Substitutions in a nanobody directed at a Terriglobia antibiotic biosynthesis monooxygenase

The nanobody covered a largely helical surface of its target, an antibiotic biosynthesis monooxygenase from Terriglobia, together with nonpolar side chains from the adjoining strands and loops. All structures and binding effects described here were computed, and none was measured.

Target sequence: MYGLIAKLTAVSGLRDELIKILEEGTRNMPGCRSYIVAKDAAEVNVVWVTEIWDSEASHQASLSLPAVKDAVGQAKPLVAGFERVAVTNPVGGVGFPSSD

Starting nanobody: QVQLQESGGGLVQAGGSLRLSCAASGTDISLNSNGWYRQAPGKERELVASISSGGKTKYADSVKGRFTISRDNAKNTVYLQMNSLKPEDTAVYYCAVFEYDEDDYLGAGRYWGQGTQVTVSS

Residues were numbered sequentially along each chain, without an antibody numbering scheme. In the starting design, which served as the first lead, CDR3 lay across target Leu63, Val72, Lys76 and Phe82. CDR1, CDR2 and the framework met target Pro77 and the surface around it.

1. The substitution D101S replaced a CDR3 aspartate that only grazed target Lys76. Following this change, the nanobody was predicted to bind about as strongly as before, and the current lead was retained. Ser101 made no lasting contact, suggesting that the negative charge had contributed little.

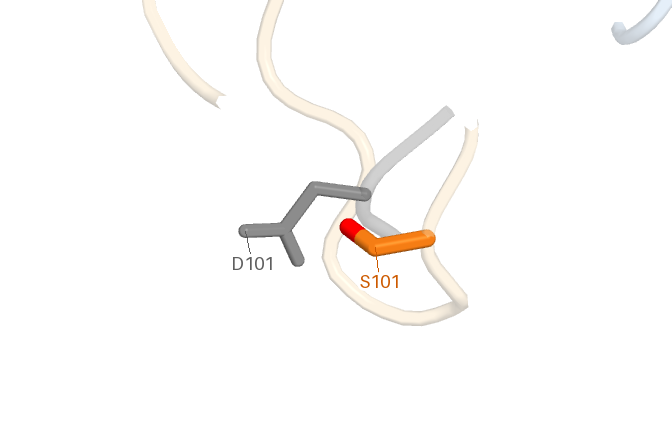
Close-up of D101S, with the old side chain in gray and the new in orange; target residues, blue in close-ups, were too distant to be drawn here. Each close-up shows one of several predicted models, with close polar atoms joined by dashes; the description keeps to bonds found in a majority of the models.

2. In Y105R, arginine replaced a CDR3 tyrosine that rested against target Leu63 and Val72 and hydrogen-bonded through its backbone to Lys76. With the substitution present, the modelled hold on the target stayed about the same, and the variant was set aside. Arg105 merely brushed Lys76, while binder Glu102 gained a backbone hydrogen bond to target Gln60, which may have offset the lost contacts.

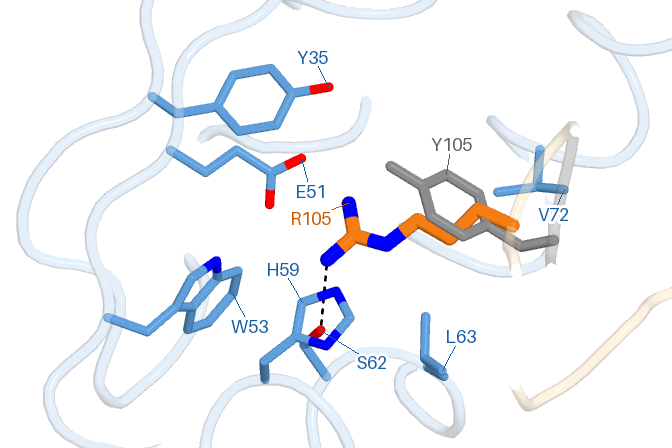
Y105R among target residues including His59, Leu63 and Val72.

3. L106V shortened a CDR3 leucine that lay against Leu8 and Phe82 in the target's strands. The variant's predicted affinity came out behind that of the current lead, and it was dropped. Val106 reached only Phe82, and binder Tyr105 lost its contacts with target Leu63 and Lys76. Valine was probably too short to span this nonpolar patch.

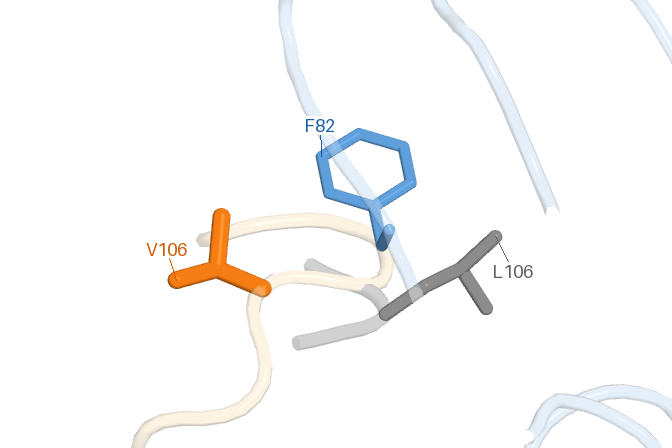
L106V beside target Phe82, with the earlier binder superposed on the new pose.

4. R110F replaced a CDR3 arginine that donated hydrogen bonds to the backbone of target Lys76 and Val79. Computed affinity stood below that of the current lead, so arginine was kept. Phe110 leaned on the same residues, and binder Leu106 lost contact with target Leu8. A ring that cannot donate to backbone carbonyls was apparently a poor exchange for the guanidinium group.

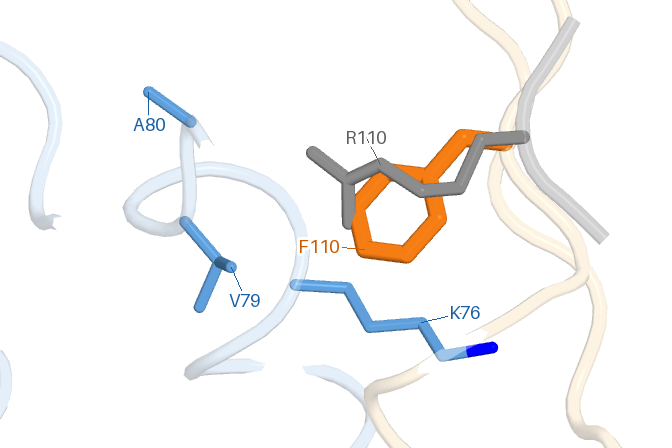
R110F with target Lys76, Val79 and Ala80.

5. F98W enlarged a CDR3 ring that sat against target Lys76 and Pro77. Relative to the current lead, predicted binding deteriorated sharply, and the variant was rejected. It could not be placed reliably on the target, so crowding by the larger indole remained a conjecture.

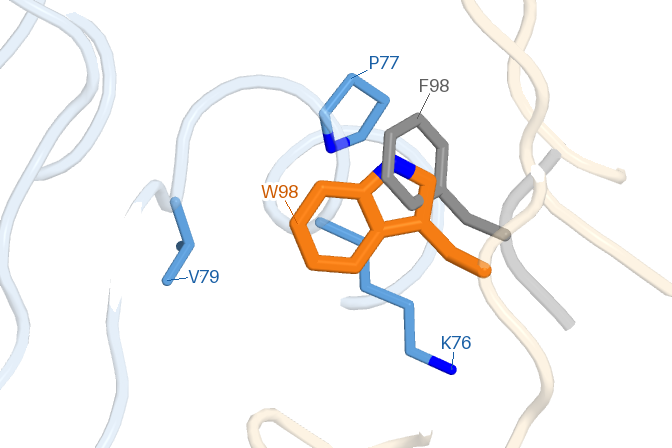
F98W with target Lys76, Pro77 and Val79.

6. G109R added a long, charged side chain at a CDR3 glycine that scarcely met target Lys76. The nanobody was then expected to bind more loosely, and glycine was retained. Arg109 found no stable partner. Although binder Tyr105 gained contact with target Phe82, binder Ala108 and Arg110 lost their hydrogen bonds to Lys76, suggesting that the loop had been displaced.

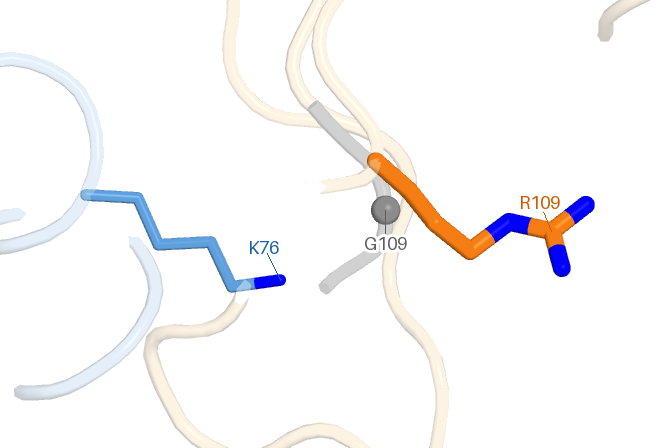
G109R near target Lys76.

7. D104Y put tyrosine in place of a CDR3 aspartate that touched target Phe82. Following the substitution, binding was predicted to be about as strong as before, and the current lead stood. Tyr104 did not engage Phe82 and only skimmed target Lys76, so the original contact was probably of little value.

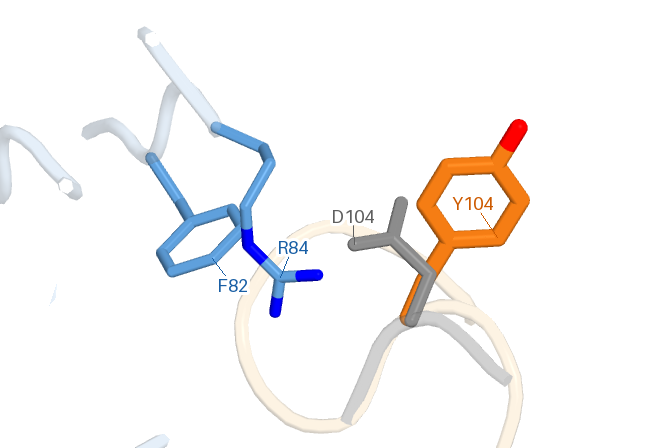
D104Y with target Phe82 and Arg84.

8. E102I/L106G/G109Y altered three CDR3 residues. Glu102 had lightly touched target Gln60, Leu63 and Ser64, Leu106 had covered target Leu8 and Phe82, and Gly109 had grazed target Lys76. With all three substitutions present, the modelled hold loosened greatly, and none was kept. No dependable pose emerged. Lost nonpolar bulk at 106 and a side chain at 109 were plausible causes, but their effects could not be separated.

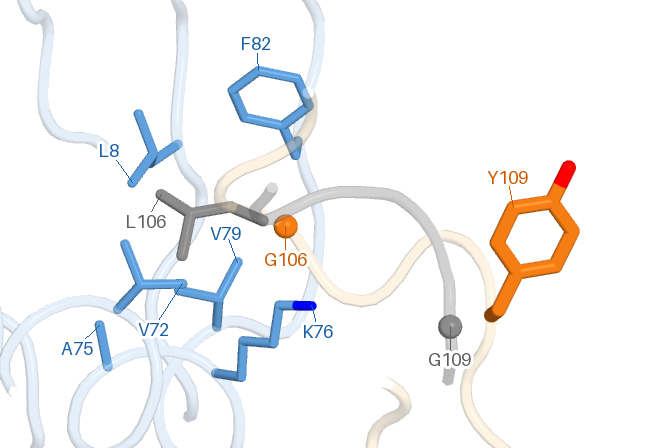
L106G/G109Y with target residues including Leu8, Lys76 and Phe82.

9. D104S placed a small, neutral side chain where the binder's aspartate had met target Phe82. Predicted affinity came out roughly even with that of the current lead, which was unchanged. Ser104 had no persistent contact, while binder Tyr105 now reached Phe82. Together with D104Y, this suggested a tolerant position.

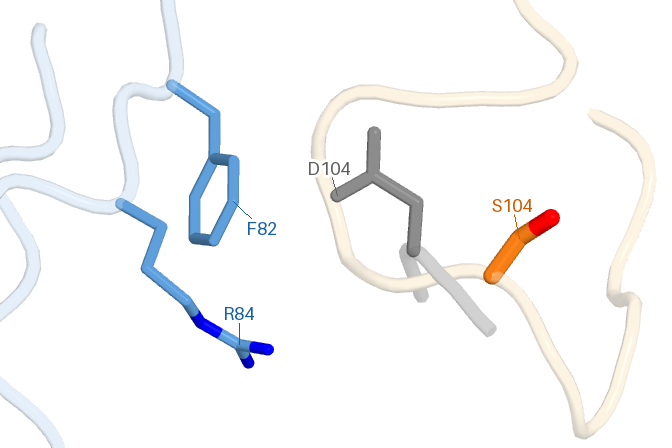
D104S with target Phe82 and Arg84.

10. G109I introduced a branched, nonpolar residue at the binder glycine bordering target Lys76. Computed affinity stood below that of the current lead, and the variant was discarded. Ile109 formed no lasting contact, and binder Lys58 traded contact with target Leu78 for a salt bridge to Glu17. As with G109R, binder Ala108 lost its backbone hydrogen bond to Lys76. The same loss with such different side chains implied that the loop's shape depended on glycine.

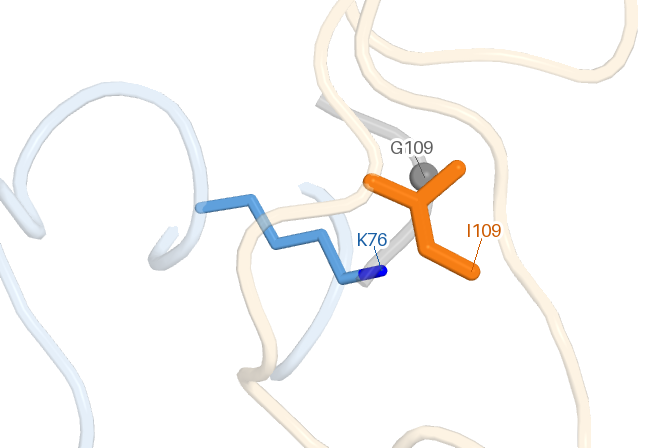
G109I near target Lys76.

11. K56F/L106Q/A108L combined changes in CDR2 and CDR3. Lys56 had formed a salt bridge with target Asp70 and touched Gln74, Leu106 had met target Leu8 and Phe82, and the Ala108 backbone had hydrogen-bonded to target Lys76. Predicted binding deteriorated, and the current lead remained. Phe56 kept only Gln74, Gln106 kept only Phe82, and Leu108 had no steady partner; binder Tyr105 also lost target Val72 and Lys76. Polar glutamine may have suited the nonpolar patch poorly, although no substitution was isolated.

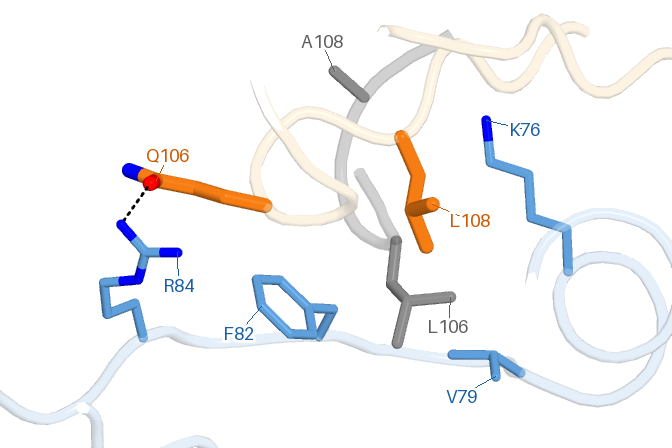
L106Q/A108L with target Lys76, Val79, Phe82 and Arg84, the earlier binder superposed on the new pose.

12. K56S/D101H/G107S replaced the lysine that engaged target Asp70 and Gln74, along with CDR3 residues in marginal contact with target Lys76 and Phe82, respectively. The variant was expected to bind more loosely and was not pursued. Ser56 kept Gln74 but lost the salt bridge, His101 made no stable contact, and Ser107 settled against Phe82. Binder Lys58 gained a salt bridge to target Glu17, and binder Tyr105 reached Phe82. These mixed changes did not clearly explain the decline.

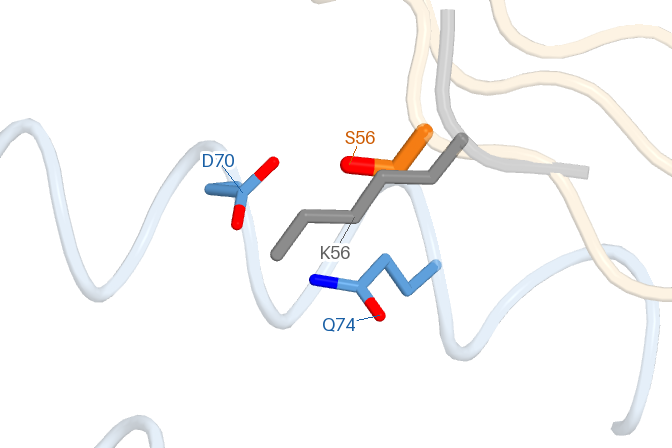
K56S with target Asp70 and Gln74.

13. L106W placed tryptophan where the binder's leucine had contacted target Leu8 and Phe82. Following this substitution, the nanobody was predicted to bind far more strongly, and it became the current lead. Trp106 kept both contacts and extended to target Leu22, Val72, Ala75, Lys76 and Val79. Binder Glu102 and Tyr105 gained hydrogen bonds to target Gln60 and His59, respectively, and binder Lys58 exchanged target Leu78 for the Glu17 salt bridge. The indole probably filled a hydrophobic pocket between strands and helices that smaller residues had left partly empty.

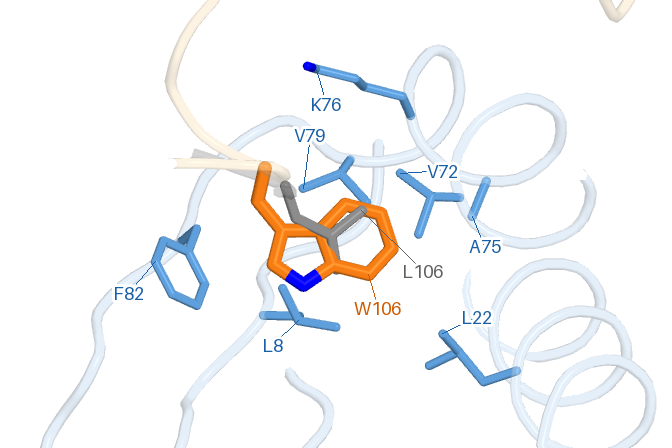
L106W with target Leu8, Leu22, Val72, Ala75, Lys76, Val79 and Phe82.

14. K56F/K58I/E102K was made with Trp106 in place. Lys56 had engaged target Asp70 and Gln74, its CDR2 neighbor Lys58 had paired with target Glu17, and Glu102 had hydrogen-bonded to target Gln60 and Ser64 while touching Leu63. With these substitutions, the modelled hold tightened, and the variant became the current lead. Phe56 lay against target Ile21 and Gln74, and Ile58 against target Glu17 and Leu78. Lys102 touched Gln60 and Leu63 and hydrogen-bonded to Ser64, while binder Tyr105 lost its bond to target His59. Nonpolar packing may have outweighed the lost salt bridges, but the gain could be assigned only to the set.

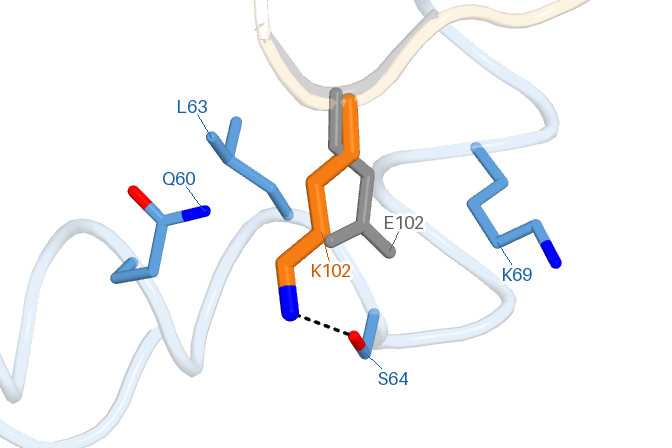
E102K with target Gln60, Leu63, Ser64 and Lys69.

15. F56Y added a hydroxyl to the CDR2 ring resting on target Ile21 and Gln74. Predicted affinity came out about even with that of the current lead, so Phe56 stayed. Tyr56 preserved both contacts and hydrogen-bonded to target Glu17, perhaps only repaying the cost of taking those polar groups out of water.

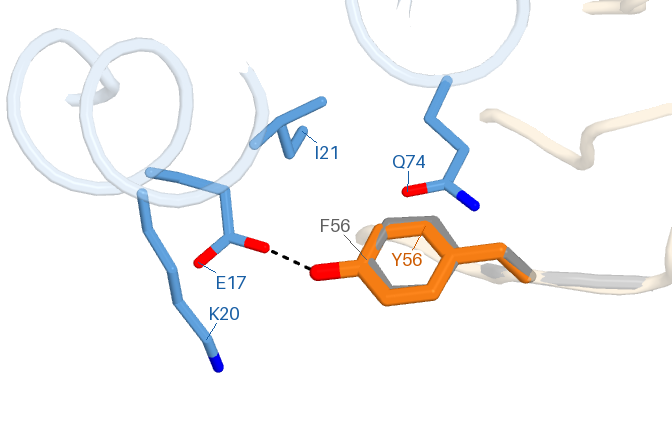
F56Y with target Glu17, Lys20, Ile21 and Gln74.

16. F98Y added a hydroxyl to the CDR3 ring lying against target Lys76 and Pro77. Computed affinity stood far below that of the current lead, and Phe98 was kept. Tyr98 touched the same residues, but binder Lys102 lost its hydrogen bond to target Ser64, and binder Arg110 its packing against Lys76. These changes hardly explained so large a decline, although the similar result with F98W suggested little room beyond a phenyl ring.

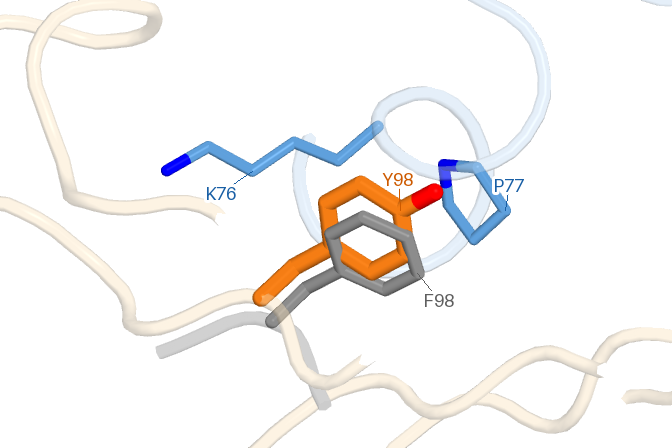
F98Y with target Lys76 and Pro77.

The best design overall was variant 14, which carried K56F/K58I/E102K/L106W. It was predicted to bind far better than the starting nanobody, and its interface was modelled with confidence.

Final nanobody: QVQLQESGGGLVQAGGSLRLSCAASGTDISLNSNGWYRQAPGKERELVASISSGGFTIYADSVKGRFTISRDNAKNTVYLQMNSLKPEDTAVYYCAVFEYDKDDYWGAGRYWGQGTQVTVSS

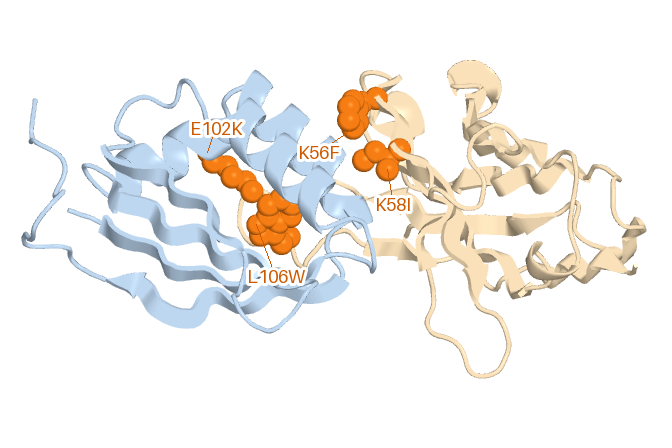
The final complex, with the target in pale blue, the binder in pale orange and the side chains that differ from the start as orange spheres.

Above all, the predictions favored a large aromatic side chain at binder position 106, where tryptophan reached between target Leu8, Leu22, Val72 and Phe82. Around target Lys76 and Pro77, they favored keeping binder Phe98 for packing, Arg110 for hydrogen bonds to the target backbone, and Gly109, apparently for loop shape. Nonpolar residues at binder positions 56 and 58 were favored as a set with Lys102, and tyrosine served about as well as phenylalanine at 56. Binder positions 101, 104 and 105 tolerated the single substitutions tried. The predictions argued against shortening residue 106, enlarging Phe98, adding a side chain at 109, or exchanging Arg110 for a nonpolar ring.